How does a protein grip a surface that mixes charged side chains, small hydrophobic patches and exposed backbone? This site on a putative nickel-responsive regulator from the PVC group presents all three, across a helix, a loop and a strand. Polar groups buried there give up water and need new partners.

Target sequence: MKKSNTTAEAGIARLSLSLPNGLAAALDGLVKDKGAASRSALVADLVRDAVTEHRSRKGRQKIAGTVTLVYDHHARNLQAKLTDLQHGAEGLIVSVMHVHLSHHDCLEVLAVRGAAHKVRTLADRLGAVRGVKHAKLTITTTAEHQGQP

Starting binder, a nanobody: EVQLVESGGGLVQPGGSLTLSCAASGFTVSGYIMAWYRQAPGKKRELVAGIFSTGVLRYMDSVKGRFTISRDNAKNSVYLQMNSLRAEDTAVYYCATNSNRYIHGVNNPESLDLWGQGTLVTVSS

All structures and binding effects here are computed, not measured. Numbering runs sequentially along each chain, with no antibody scheme, and every swap is in the binder.

At the start, the binder's CDR2 loop lies against the target helix around Asp124. Its CDR3 loop pairs with the backbone of the target strand at Ala135 and Leu137, and its framework Asp61 forms a salt bridge with target Arg130.

The first design combines Ser53→Gln and Val106→Gln, and the modelled interaction gets much weaker. Binder Ser53 in CDR2 and Val106 in CDR3 only graze target Asp124 and Gly127, respectively. The variant has no reliable placement. The longer glutamines may lack room, but neither can be blamed alone.

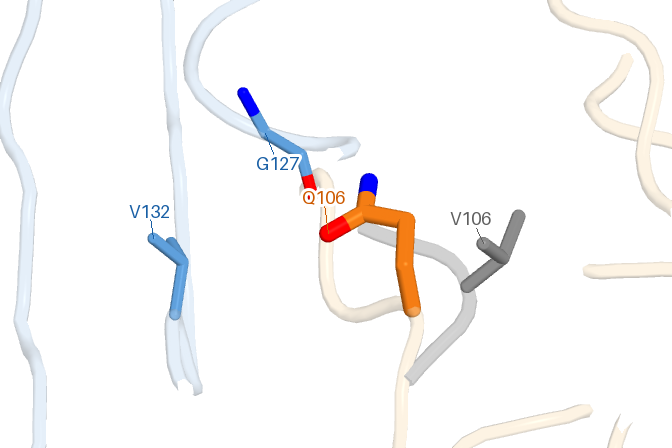
Val106→Gln near target Gly127 and Val132, with the old side chain gray, the new one orange and target residues blue. In every panel, a dashed line is a polar contact in that particular model; the text follows the consensus of the predictions, so the two can differ.

Ile103→Asp, in CDR3, leaves the modelled interaction about the same. Isoleucine rests against target Lys136. Aspartate keeps that contact and adds hydrogen bonds to target His134 and the Ala135 backbone. The cost of stripping water from a carboxylate may cancel the gain, and isoleucine stays.

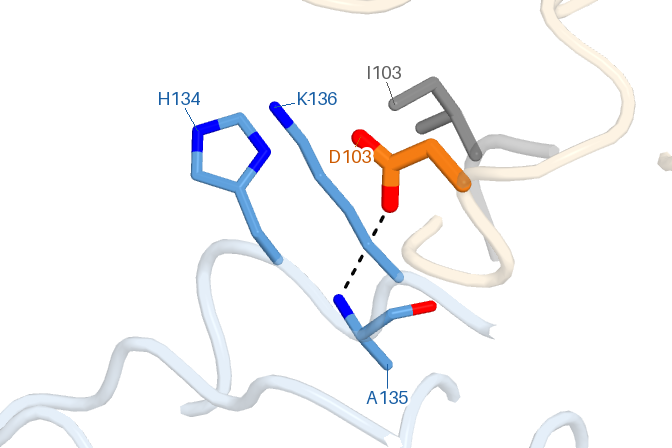
Ile103→Asp beside target His134, Ala135 and Lys136.

With His104→Glu, the modelled interaction gets weaker. This CDR3 histidine sits between helix and strand, touching target Ala123, Ala135, Lys136 and Leu137 and hydrogen bonding to Asp124 and the Ala135 backbone. The variant cannot be placed with confidence, but a negative charge plausibly suits neither the hydrophobic patch nor the nearby aspartate.

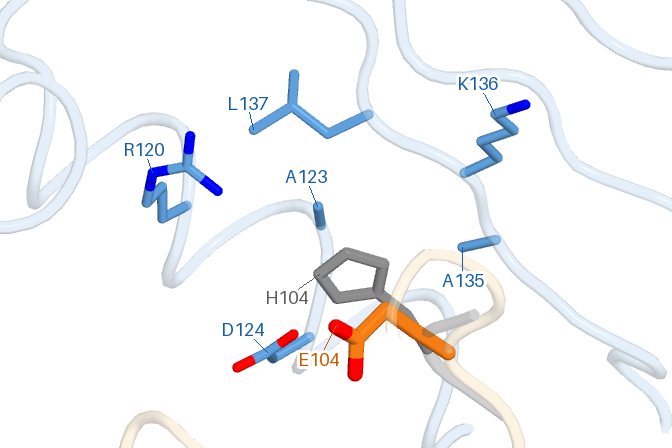
His104→Glu among target Arg120, Ala123, Asp124, Ala135, Lys136 and Leu137.

Arg101→Pro makes the modelled interaction stronger. Arginine brushes target Glu53 and proline brushes target Arg57, while binder Tyr102 gains contact with target Glu53. Neither residue at position 101 offers much direct contact, so proline may help by restricting the shape of CDR3. This design becomes the running best.

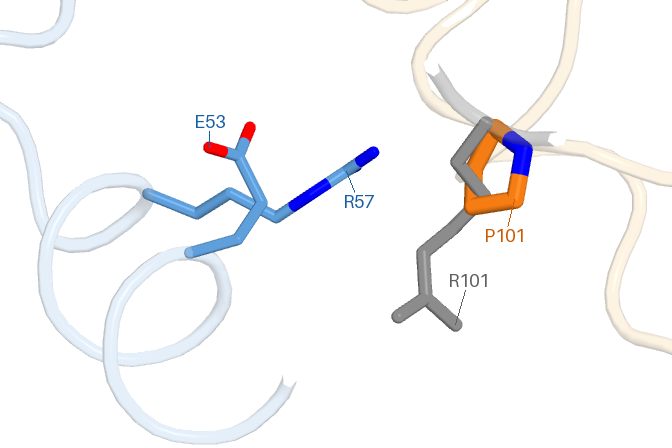
Arg101→Pro near target Glu53 and Arg57.

Next comes Thr54→Ser in CDR2, and the modelled interaction strengthens. Serine keeps both hydrogen bonds to target Asp124 and the contact with Thr121, but no longer presses against target Arg120. The hydroxyl seems to be the useful part, while threonine's extra methyl may crowd the helix. Ser54 joins Pro101 in the running best.

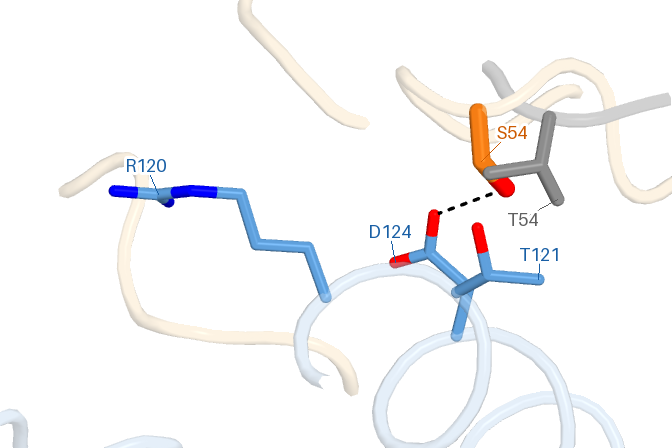
Thr54→Ser beside target Arg120, Thr121 and Asp124.

Pairing Ser54→Thr with His104→Tyr weakens the modelled interaction greatly. Threonine again meets target Arg120. Tyrosine lies against target Asp124 without histidine's hydrogen bond, and binder Asn107 loses its bond to the target Gly127 backbone. Added bulk at either position could contribute, and this design cannot separate them.

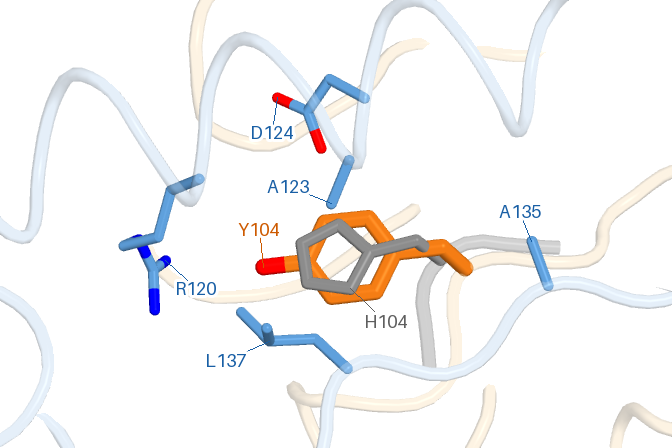
His104→Tyr among target Arg120, Ala123, Asp124, Ala135 and Leu137, with the old binder overlaid on the new pose.

Under Pro101→Arg, the modelled interaction gets much weaker. Proline has no steady target contact in the running best, whereas arginine grazes target Glu53 and binder Tyr102 gains contact with target Lys136. Contacts alone do not explain the loss, which fits the idea that proline shapes the loop.

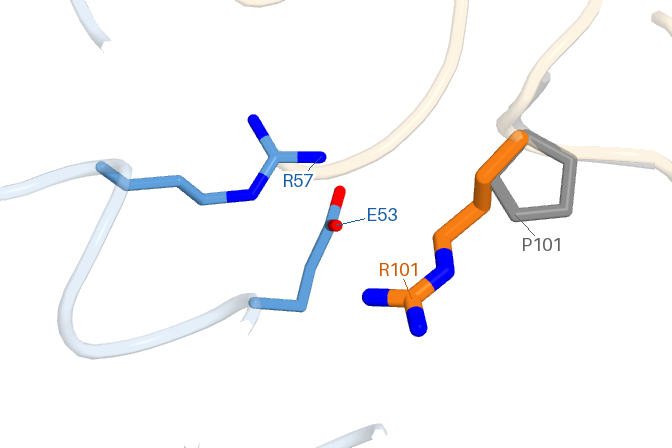
Pro101→Arg near target Glu53 and Arg57, with the old binder overlaid on the new pose.

Ser54→Thr together with Tyr102→Lys gives a far weaker modelled interaction. In the running best, Tyr102 covers target Leu137 and Ile139 and pairs with the Leu137 backbone. No dependable pose emerges for the variant. Lysine is probably a poor cover for these hydrophobic residues, but the return of threonine may share the blame.

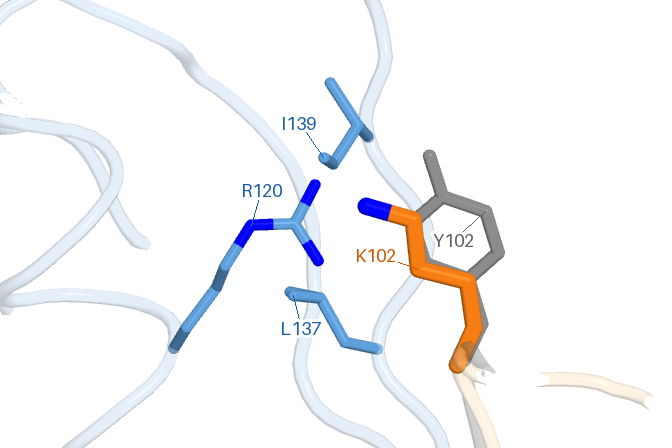
Tyr102→Lys near target Arg120, Leu137 and Ile139, with the variant overlaid on the earlier design's pose.

When His104→Leu accompanies Gly105→Ile, the modelled interaction weakens. Leucine keeps target Ala123 and Ala135 but loses Leu137 and the bond to Asp124. Isoleucine meets target Val132 and Lys133, giving up glycine's backbone bond to Ala135. The binder shifts: its Ser53 and Pro101 gain bonds to target Arg120, but its Asn107 loses all three bonds to the target loop. That trade looks unfavorable, though neither swap is tested alone.

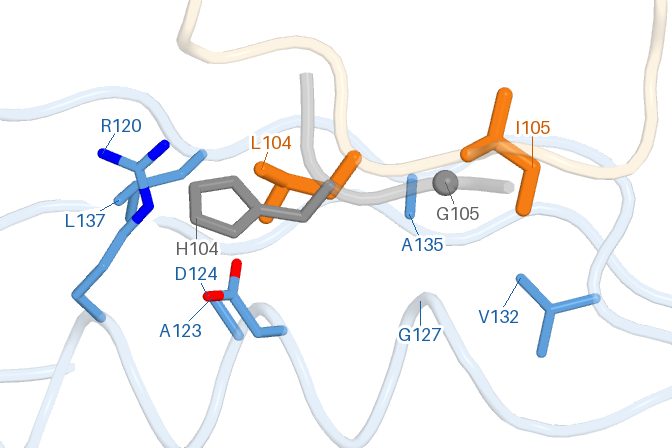
His104→Leu and Gly105→Ile among target Ala123, Asp124, Val132, Ala135 and Leu137.

Arg58→Glu, in CDR2, sharply weakens the modelled interaction. Arginine packs against target Ala128 and Arg130, despite the like charge, and hydrogen bonds to the Ala128 backbone. Glutamate forms a salt bridge with target Arg130 but cannot donate that bond. The backbone bond and packing are apparently worth more than the new charge pair, perhaps because binder Asp61 already partners this arginine.

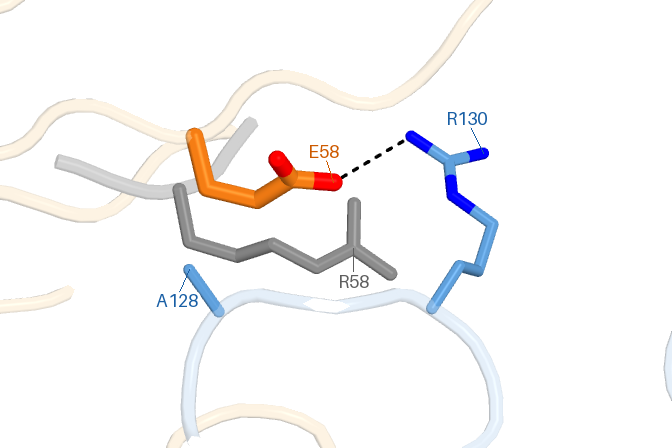
Arg58→Glu beside target Ala128 and Arg130.

With His104→Tyr alone, the modelled interaction is much weaker. Tyrosine adds packing on target Asp124 and Lys136 but loses the hydrogen bond to Asp124, and binder Gly105 loses its backbone bond to target Ala135. The larger ring may pry CDR3 from the strand, and could by itself account for the earlier result alongside Thr54.

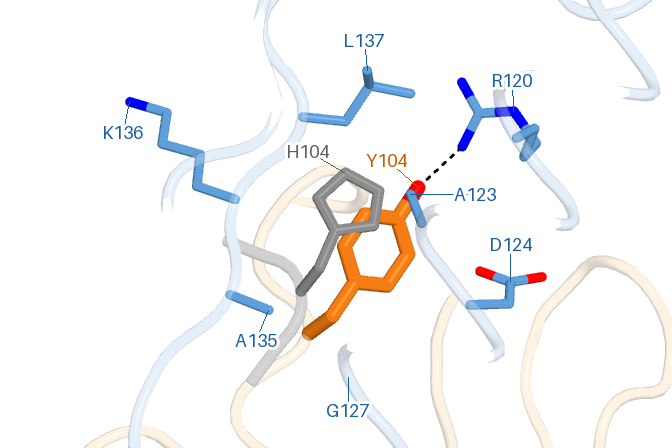
His104→Tyr among target Ala123, Asp124, Ala135, Lys136 and Leu137.

A design carrying Ser53→Asn and Asn107→Asp has a far weaker modelled interaction. Binder Asn53 only skims the target. Asn107 had bonded to the backbone of target Gly127, Val129 and Val132, whereas aspartate bonds only to Gly131, and binder Gly105 lets go of target Ala135. A carboxylate cannot donate to backbone carbonyls as an amide can, a likely cause, although Asn53 may contribute.

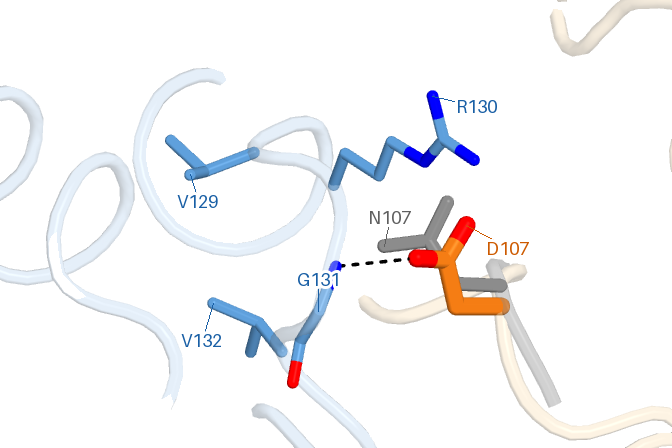
Asn107→Asp beside target Val129, Arg130, Gly131 and Val132, with the old binder overlaid on the new pose.

Ser53→Thr makes the modelled interaction weaker. Both residues make only glancing contact with target Asp124, so the contacts offer no explanation. The running best still carries just Ser54 and Pro101 as changes.

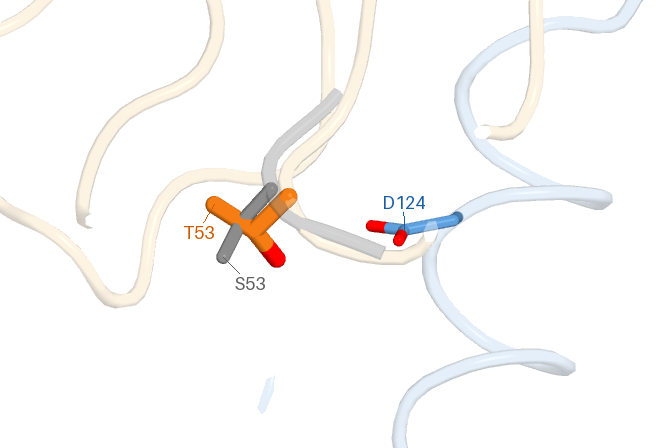
Ser53→Thr near target Asp124, with the old binder overlaid on the new pose.

With His104→Val and Asn108→Tyr, the modelled interaction gets stronger. Valine keeps target Ala123 and Ala135, including the backbone bond, while giving up Leu137 and the bond to Asp124. Tyrosine rests on target Lys133, as asparagine did. Binder Ser53 and Pro101 gain bonds to target Arg120, and binder Phe52 loses contact with target Gly127. Unlike the leucine design, this one preserves the bonds of binder Gly105 and Asn107, perhaps because compact valine fits without displacing them. Both swaps enter the running best.

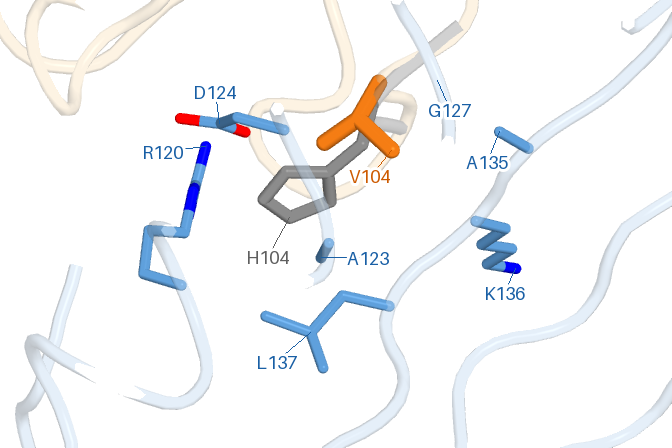
His104→Val among target Arg120, Ala123, Asp124, Ala135 and Leu137.

After Tyr108→Gln, the modelled interaction is essentially unchanged. Glutamine also lies against target Lys133, while binder Phe52 regains target Gly127 and binder Val104 touches target Asp124. The aromatic ring seems dispensable, which suggests, without proving, that valine drives the preceding gain. Tyr108 stays.

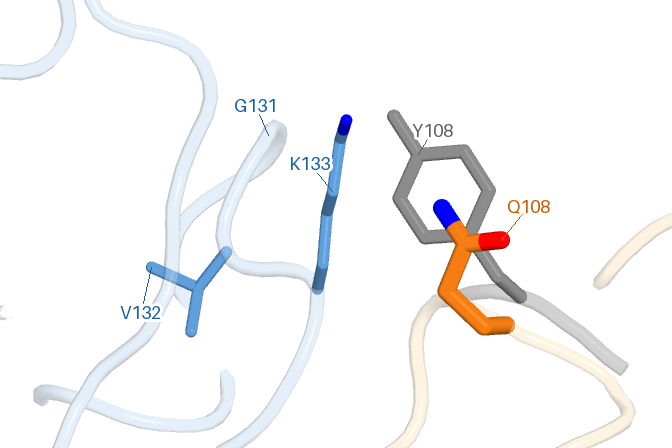
Tyr108→Gln beside target Gly131, Val132 and Lys133.

The best design overall carries Thr54→Ser, Arg101→Pro, His104→Val and Asn108→Tyr. Its interface is confidently predicted, and its modelled interaction is much stronger than the starting binder's.

Its sequence: EVQLVESGGGLVQPGGSLTLSCAASGFTVSGYIMAWYRQAPGKKRELVAGIFSSGVLRYMDSVKGRFTISRDNAKNSVYLQMNSLRAEDTAVYYCATNSNPYIVGVNYPESLDLWGQGTLVTVSS

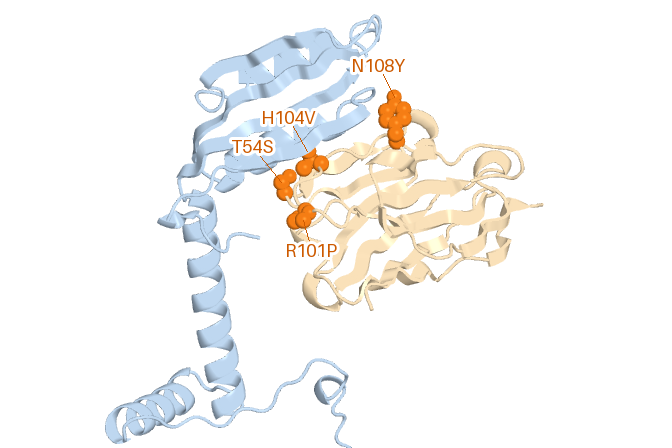
The whole final complex, with the target pale blue, the binder pale orange and side chains that differ from the start as orange spheres.

Against the target helix, the predictions favor small hydroxyl residues: binder Ser54 bonding to target Asp124 and binder Ser53 to target Arg120, with the binder's Phe52 and Val56 packing alongside. Where the helix turns into the loop, they favor hydrogen bond donors to the target backbone, binder Arg58 and Asn107, with binder Asp61 answering the charge of target Arg130.

Along the strand, they favor backbone pairing through binder positions 102, 104 and 105. That arrangement fares best with proline at 101, tyrosine at 102 over target Leu137 and Ile139, compact valine at 104 and glycine at 105. Binder positions 103 and 108 tolerate the alternatives tried. The predictions argue against tyrosine or glutamate at 104, threonine at 53 or 54, arginine at 101, and trading a bond to the target backbone for an inviting salt bridge.